Mutating an antibody Fv against an excisionase-family DNA binding domain

The starting design is an antibody Fv of 233 residues, modelled with its CDR loops around a helix and neighboring loops of an excisionase-family DNA binding domain from Ruegeria.

Target sequence: MSAPIPTPNQSSDLSVKETCRELQVSPSTVWRWLGSGELSGYKTGRVTRIDRASIDAFKARNRIQPSEASDAA

Starting design: VH: QVQLVQSGAEVRKPGASTKVSCKASGYTFTDSVIHWVRQAPGQGLEWMGIIYPKTGKTTYAQKLQGRVTMTRDTSTSTVYMELSSLRSEDTAVYYCARQEYDPRRGITSIAYWGQGTLVTVSS VL: QSVLTQPSSVSGTPGQRVTISCSGSSSNDDLDRMNWYQQLPGTAPKLLIYGNNNRPSGVPDRFSGSKSGTSASLAISGLQSEDEADYYCAASGYSSPQYVFGGGTKLTVL

Predicted starting complex, target first:
């Protein structure tokens, strides 16, 4: 009766605009990070998509709160 | 201190090419992105394109595709803009400018500008 | 295709507050983080405001930026004769590493 639980999706790559929204930065900043390799992505036709894994790694590298609170438990 | 010093004024005939240089100093050349912007007499600013000096990768304004080429020489910290098949409408001051990044806000801007190079195209 | 629209001119008298609007109709342009440039006669443009409301070091606090809906504004309070210049808004794009300038606004101080 209830909807089935969706199968986990391993990645959901983002557009530049979606990346700006998620990271709260300007599009020129996303382009800068693609150029520097801090983010990675690919083109599909005229559209640039950013790898979900690179966004997650970027967040992990830049996390402020200490992870030892979760480890100490 | 950041400086962008451009080559001097040029006079060209229609159909010729021009190549403007922009020598960067006061920062690590490959750490920043360079824009080229032009301004015809009495007109507004027109973005021409961008070059990433680390890789040499470029993106050009669609209007100028096929006529503009941007290159760099990392050994001299210099970027170049070449515009071919010149016409009178290409008479303008040409600026190179360095992109700045504010890491606290995640925002970029074009902050340091060269002095400009007047290119005159006359028959 | 540039679609950032500015008034062609504005004017004010010394001491007044003036505003210069900038609006865009393209979803490819980042209207939430507009940059503003001042160009004094015969000089290169100078960054005045970035990311909608941030002033670089050395820019007086009488220059401010704001956003309302789909429009950005530059405000100049306490207008001075040396503010007579051309002013440009600018935005980065989502579809490529392109940059778009508005058509420019000539500010005349009467």
């Amino acid at each position: 009766m209830s909807a089935p639980i969706p199968t986990p999706n391993q990645s959901s790559d983002l557009s530049v605009k979606e990346t700006c929204r998620e990271l709260q930065v300007s599009p020129s900043t996303v382009w800068r990070w693609l150029g520097s390799g801090e983010l990675s992505g690919y083109k599909t036709g005229r559209v640039t998509r950013i790898d979900r894994a690179s966004i997650d790694a970027f967040k992990a590298r830049n996390r402020i709160q200490p992870s030892e609170a979760s480890d100490a438990a | 201190q950041v400086q962008l010093v451009q080559s001097g004024a040029e006079v060209r005939k229609p159909g010729a090419s021009t190549k403007v240089s922009c020598k960067a100093s006061g920062y690590t050349f490959t750490d920043s992105v360079i824009h080229w912007v032009r301004q015809a007499p009495g007109q507004g600013l027109e973005w021409m394109g961008i070059i990433y000096p680390k890789t040499g990768k470029t993106t050009y304004a669609q209007k100028l595709q096929g006529r503009v080429t941007m290159t760099r020489d990392t050994s001299t910290s210099t970027v170049y803009m070449e515009l071919s098949s010149l016409r009178s409408e290409d008479t303008a001051v040409y600026y190179c400018a360095r992109q700045e990044y504010d890491p606290r806000r995640g925002i970029t801007s074009i902050a340091y500008w060269g002095q400009g190079t007047l290119v005159t195209v006359s028959s | 295709q540039s679609v950032l629209t500015q008034p062609s001119s504005v004017s004010g008298t010394p001491g007044q507050r003036v505003t210069i609007s900038c609006s865009g109709s393209s979803s490819n342009d980042d209207l939430d983080r507009m940059n503003w440039y001042q160009q004094l006669p015969g000089t290169a443009p100078k960054l005045l405001i970035y990311g909608n409301n941030n002033r670089p070091s050395g820019v007086p606090d009488r220059f401010s930026g704001s956003k309302s809906g789909t429009s950005a504004s530059l405000a100049i309070s306490g207008l001075q004769s040396e503010d007579e210049a051309d002013y440009y808004c600018a935005a980065s794009g989502y579809s490529s590493p392109q940059y778009v300038f508005g058509g420019g606004t000539k500010l005349t101080v009467l």

Binder residues carry H: or L: for the heavy or light chain and are numbered sequentially along each chain, while target residues have no prefix. All structures and outcomes here come from computer prediction, and none has been confirmed by experiment.

CDR-H3 runs along S26, S28, T29, R32 and W33, and CDR-H1 and CDR-H2 reach R32 and G35 respectively. CDR-L1 sits by S26 and P27, and CDR-L3 meets K17, C20, P27, S28 and W31. Each step is compared with the parent sequence, meaning the best design so far.

The first step combines G to I at position H:106 with S to A at position L:96. The glycine backbone hydrogen bonds to S26 and T29, and the serine backbone to W31. Predicted affinity decreases, and the variant cannot be placed reliably on the target. A branched side chain may disturb the turn that glycine allows, but either mutation could be responsible.

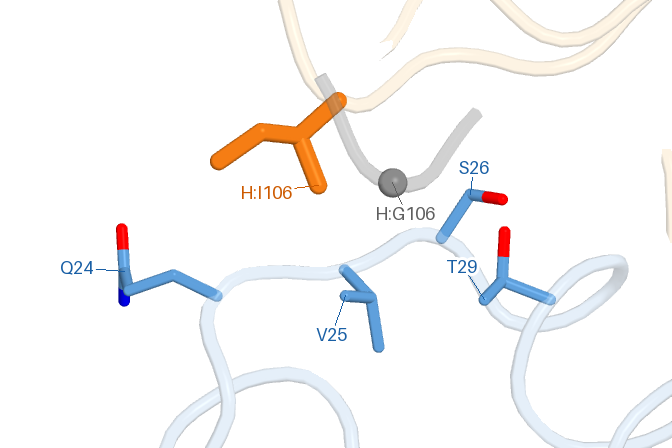
G to I at H:106 near S26 and T29, with the old side chain gray, the new one orange and target residues blue. Dashes in these pictures mark polar contacts in a single prediction; the text follows the consensus of the predictions, so the two can differ.

Step 2 is Y to V at position L:94, where the tyrosine lies against K17, C20 and P27. This variant is predicted to bind much more weakly, and its position on the target becomes uncertain. Valine is probably too short to span the patch that the ring covers.

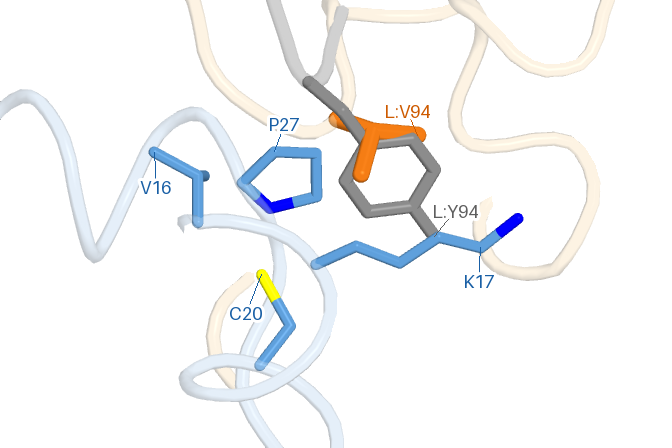
Y to V at L:94, laid onto the parent's pose, with V16, K17, C20 and P27.

In CDR-L1, step 3 makes D to S at position L:30, a residue resting against P27. The mutation is computed to be unfavorable, and no dependable binding mode emerges. Losing either the contact or the negative charge might matter, though the structure cannot settle which.

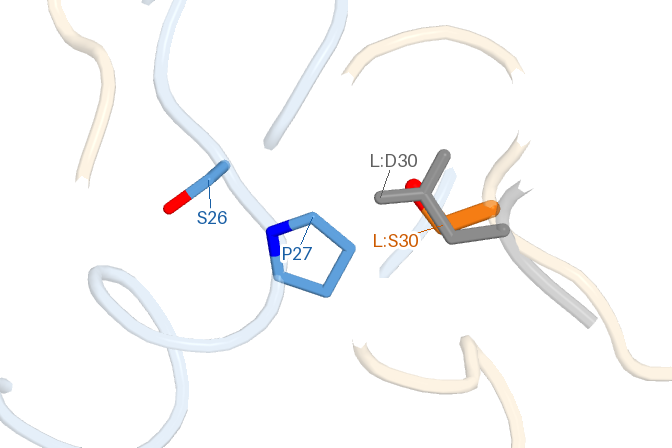
D to S at L:30, with S26 and P27.

Step 4 changes CDR-L3 with S to Y at position L:92, Y to L at position L:94 and S to L at position L:96. The original residues touch S28, cover the K17, C20 and P27 patch, and hydrogen bond to W31, respectively. Predicted affinity decreases sharply, again without a trustworthy placement. Removing the ring at L:94 is a suspect, though the added bulk on either side could contribute.

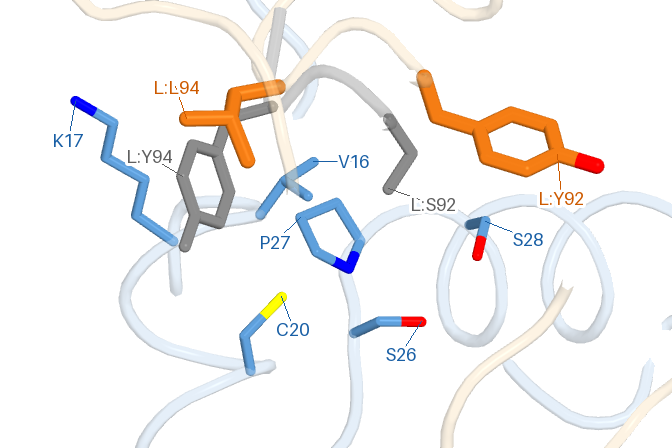
Y to L at L:94 and S to Y at L:92, with K17, C20, P27 and S28.

Step 5 pairs Q to D at position H:99 with P to E at position L:97. The glutamine hydrogen bonds to R32, and the proline sits against W31. The result is predicted to bind much more tightly and becomes the parent sequence. Both new carboxylates form salt bridges with R32, and L:E97 keeps the W31 contact. H:I50 now reaches R32 and L:Y94 reaches V16, while H:D31 and H:Y101 let go of R32. Pairing the arginine with negative charge is the likely benefit, although this step cannot divide the credit between the two acids.

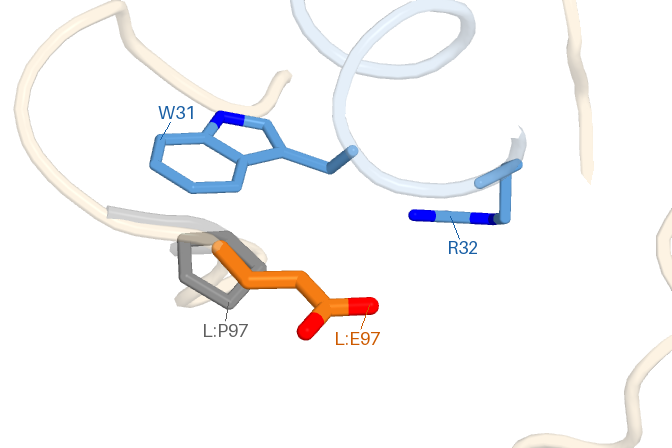
P to E at L:97, with W31 and R32.

Step 6 tries Y to W at position L:94, whose tyrosine now covers V16, K17, C20 and P27. The mutation is predicted to be very harmful. Tryptophan keeps all of these but V16, and farther away L:E97 loses its salt bridge to R32. The larger ring may shift the loop, so being aromatic does not appear to be enough here.

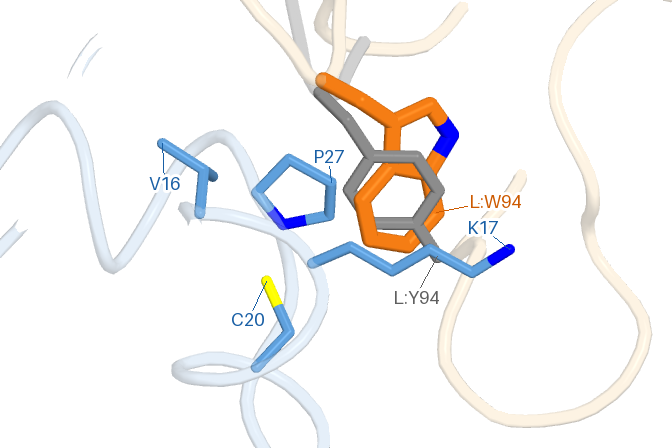
Y to W at L:94, with V16, K17, C20 and P27.

Step 7 is I to L at position H:107, which only grazes S26 and T29. Predicted affinity decreases. Leucine is just as peripheral, but H:I50 and H:D99 lose their packing against R32 and L:R33 leaves S26, while H:D31 regains its hydrogen bond to R32. Any effect seems indirect, since the local contacts do not explain it.

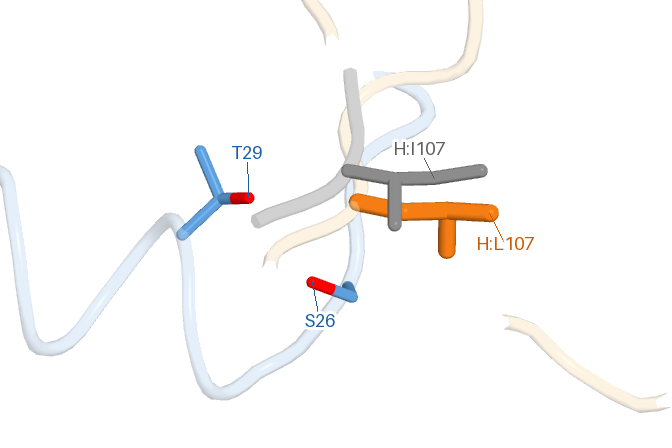
I to L at H:107, with S26 and T29.

Step 8 makes Y to L at position L:94 on its own, replacing the ring that spans V16, K17, C20 and P27. It is computed to be strongly unfavorable. Leucine reaches only P27, and the L:S96 backbone loses its hydrogen bond to W31. With valine, leucine and tryptophan all faring badly, the site seems to need the particular length and flat shape of tyrosine.

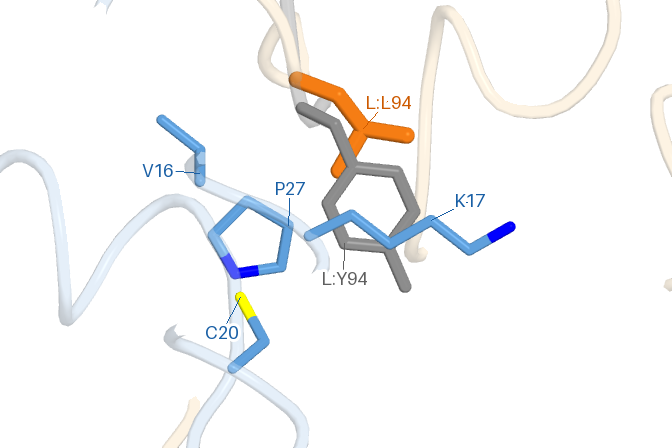
Y to L at L:94, with V16, K17, C20 and P27.

Step 9 brings Y to D at position H:52 and E to Y at position L:97. H:Y52 hydrogen bonds to the W31 backbone and lies against R32 and G35, while L:E97 touches W31 and pairs with R32. The variant is predicted to bind far more weakly, and the model cannot settle on an orientation. Giving up both an aromatic surface and a salt bridge around R32 plausibly costs more than the new aspartate can supply.

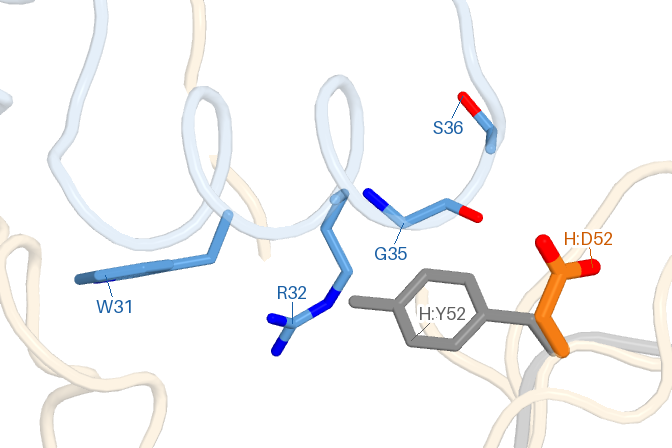
Y to D at H:52, laid onto the parent's pose, with W31, R32 and G35.

Step 10 has K to T at position H:57, I to N at position H:107 and T to Q at position H:108. The lysine contacts G35, the isoleucine brushes S26 and T29, and the threonine nestles against T29. Predicted affinity decreases greatly. H:T57 still meets G35, and H:N107 and H:Q108 make backbone hydrogen bonds to S26 and S28, respectively. However, both H:108 and H:Y101 lose their packing against T29. The longer glutamine may spoil a close fit, though it is not tested alone.

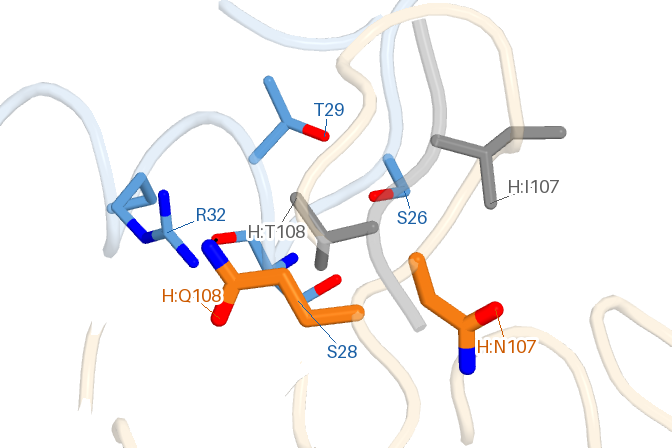
T to Q at H:108 and I to N at H:107, with S26, S28, T29 and R32.

Step 11 combines I to L at position H:107, E to P at position L:97 and Y to W at position L:99. H:I107 skims S26 and T29, L:E97 touches W31 and pairs with R32, and L:Y99 lies at the edge of S28. Together they are predicted to be helpful, giving a new parent sequence. The restored proline keeps the W31 contact, and the leucine and tryptophan remain marginal to the interface. H:D31 and H:Y101 return to R32 and H:Y52 settles against W31, while H:I50 and H:D99 lose packing against R32 and L:R33 leaves S26. The salt bridge from L:97 is evidently dispensable in this combination, perhaps because H:D99 still supplies one.

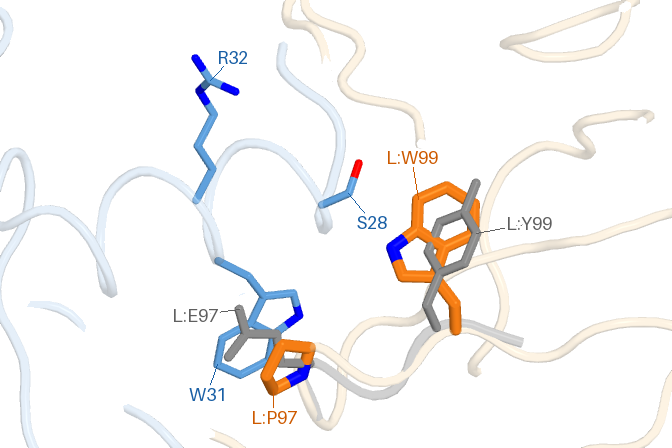
E to P at L:97 and Y to W at L:99, with S28, W31 and R32.

Step 12 reverses one of those mutations with L to I at position H:107, where the leucine lightly touches S26 and T29. Predicted affinity is essentially unchanged, and the parent keeps its leucine. Isoleucine makes the same faint contacts. This suggests that the previous gain comes from the light chain mutations, and that the penalty in step 7 depends on the surrounding sequence.

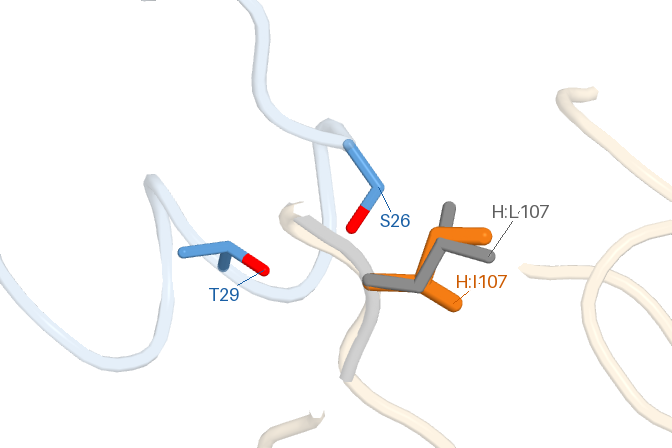
L to I at H:107, with S26 and T29.

Step 13 is G to L at position L:93, whose backbone hydrogen bonds to W31. The variant is predicted to bind more tightly and is carried forward. Leucine itself only brushes P27 and W31, but the L:Y94 backbone takes over the hydrogen bond to W31, and the L:D29 backbone gains one to K17. Replacing a flexible glycine may favor a loop shape that presents its neighbors better.

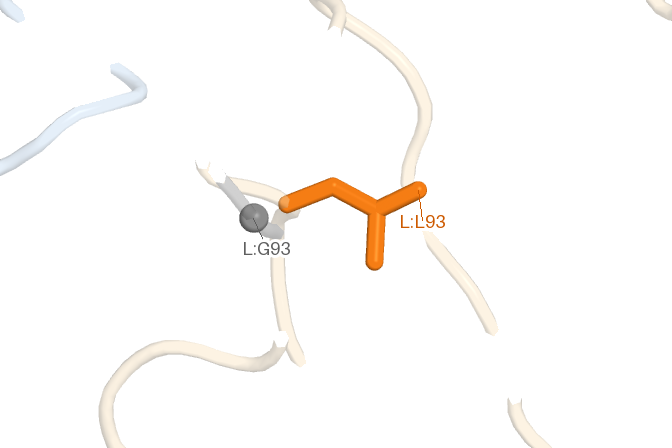
G to L at L:93, with no target residue close enough to be drawn.

Step 14 makes G to D at position H:56, E to K at position H:100 and Y to F at position H:101. The glycine has no lasting target contact, the glutamate is on the fringe of R32, and the tyrosine lies against T29, R32 and W33. The set is predicted to be harmless but no improvement, so the parent stands. Phenylalanine keeps T29 and W33 while losing R32, and the other two positions stay peripheral. Unless effects cancel, neither the H:101 hydroxyl nor the H:100 charge matters much.

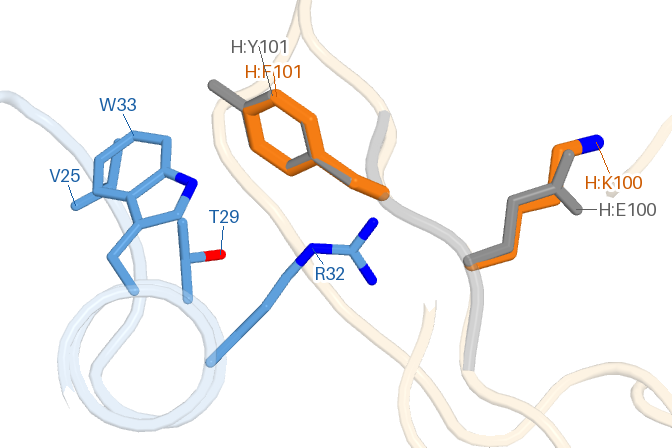
Y to F at H:101 and E to K at H:100, with T29, R32 and W33.

Step 15 is W to G at position L:99, a side chain that only just reaches S28. Predicted affinity decreases. Glycine makes no steady contact, and H:T108 loses its backbone hydrogen bonds to S26, S28 and T29, gaining a side chain bond to S28. The large ring probably helps by supporting CDR-H3 from across the chain boundary.

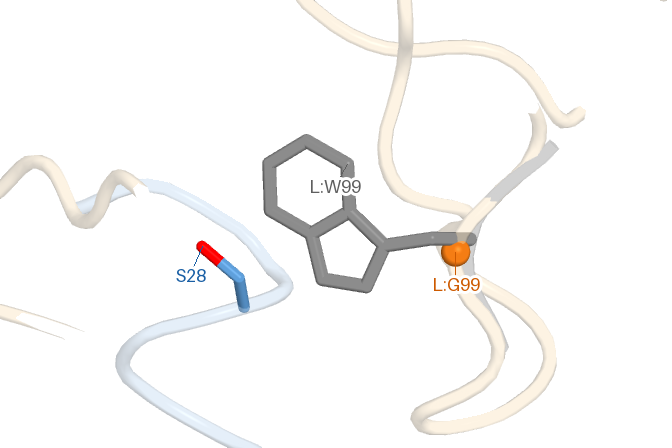
W to G at L:99, with S28.

Step 16 joins K to H at position H:57 with T to W at position H:108. The lysine rests on G35, while the threonine fits against S28 and T29 and hydrogen bonds through its backbone to both and to S26. The pair is computed to be highly unfavorable. Histidine drifts from G35, and tryptophan touches S28, T29 and R32 but loses the backbone bonds. H:Y101 also leaves T29 and R32, and H:K54 loses a salt bridge to E38. As in step 10, a larger residue at H:108 may crowd the helix, but both steps also change H:57.

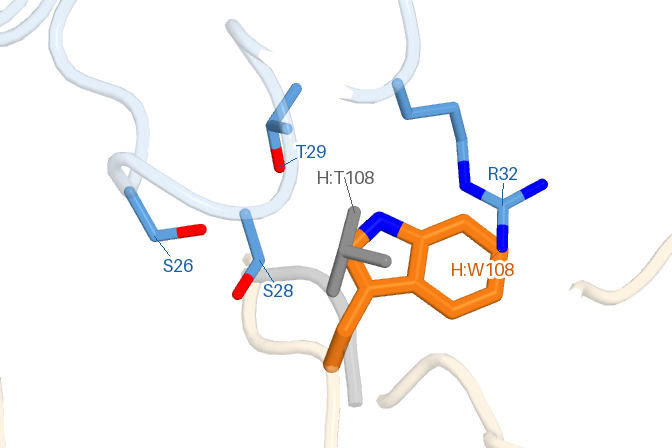
T to W at H:108, with S26, S28, T29 and R32.

Step 17 is D to K at position H:99, the salt bridge partner of R32. This variant is predicted to bind much more weakly and has no reliable placement. Lysine would face the arginine with a like charge and a longer side chain, which supports the view that a short acid suits this spot.

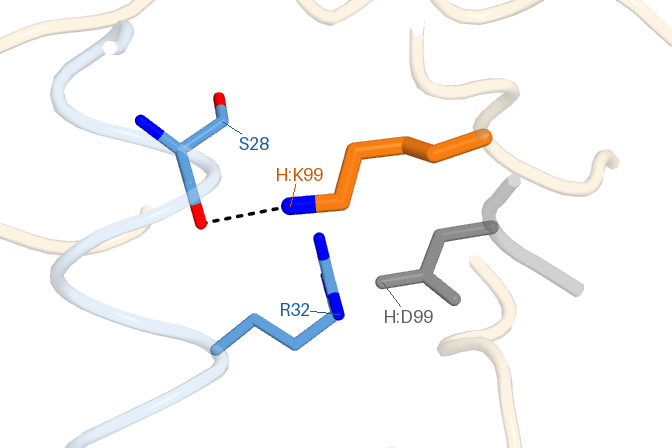
D to K at H:99, with S28 and R32.

Step 18 combines G to K at position H:106, D to G at position L:29 and P to W at position L:97. The glycine backbone bonds to S26 and T29, the aspartate holds K17 by a salt bridge and a backbone hydrogen bond, and the proline lies against W31. Predicted affinity decreases steeply. H:K106 touches V25 in place of its former bonds, L:G29 hardly reaches K17, and L:W97 contacts W31 and R32. H:Y52 loses its W31 hydrogen bond and R32 contact, and H:K54 parts from E38. Several polar anchors disappear together, so no single mutation can be blamed.

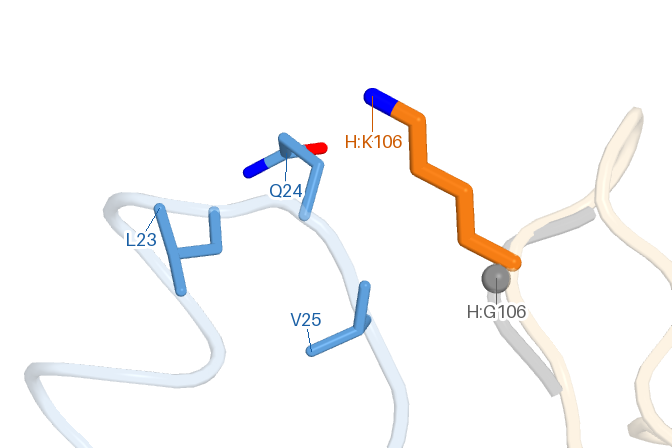
G to K at H:106, with L23, Q24 and V25.

The best design overall is the one from step 13. It has a confidently modelled interface and is predicted to bind much more tightly than the start. It carries Q to D at position H:99, I to L at position H:107, G to L at position L:93 and Y to W at position L:99.

Final design: VH: QVQLVQSGAEVRKPGASTKVSCKASGYTFTDSVIHWVRQAPGQGLEWMGIIYPKTGKTTYAQKLQGRVTMTRDTSTSTVYMELSSLRSEDTAVYYCARDEYDPRRGLTSIAYWGQGTLVTVSS VL: QSVLTQPSSVSGTPGQRVTISCSGSSSNDDLDRMNWYQQLPGTAPKLLIYGNNNRPSGVPDRFSGSKSGTSASLAISGLQSEDEADYYCAASLYSSPQWVFGGGTKLTVL

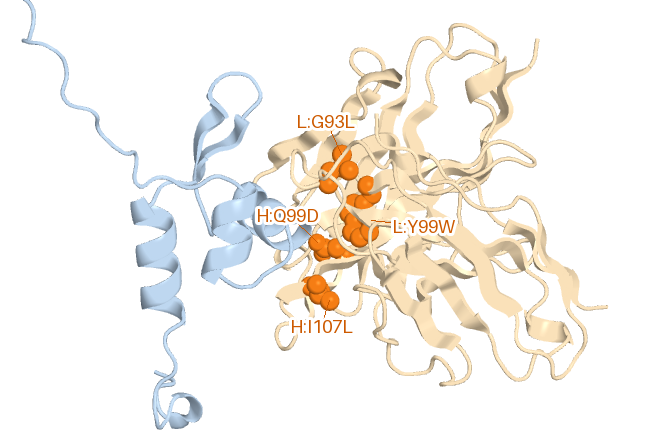
The whole final complex, with the target pale blue, the binder pale orange and side chains that differ from the start as orange spheres.

For this target, the predictions favor an acid at H:99 facing R32 and a tyrosine at L:94 across K17, C20 and P27. Around them, the favored design has rings at H:52 and H:101 against the helix, proline at L:97 against W31, and salt bridges from L:D29 to K17 and H:K54 to E38. Glycine at H:106 and threonine at H:108 appear to let the backbone approach S26, S28 and T29, although the evidence comes from combined mutations. Leucine at L:93 and a large aromatic at L:99 seem to help by shaping the loops, and aspartate is preferred to serine at L:30. The predictions argue against positive charge at H:99, smaller aliphatic or larger aromatic residues at L:94, glycine at L:99 and, less firmly, extra bulk at H:106 or H:108.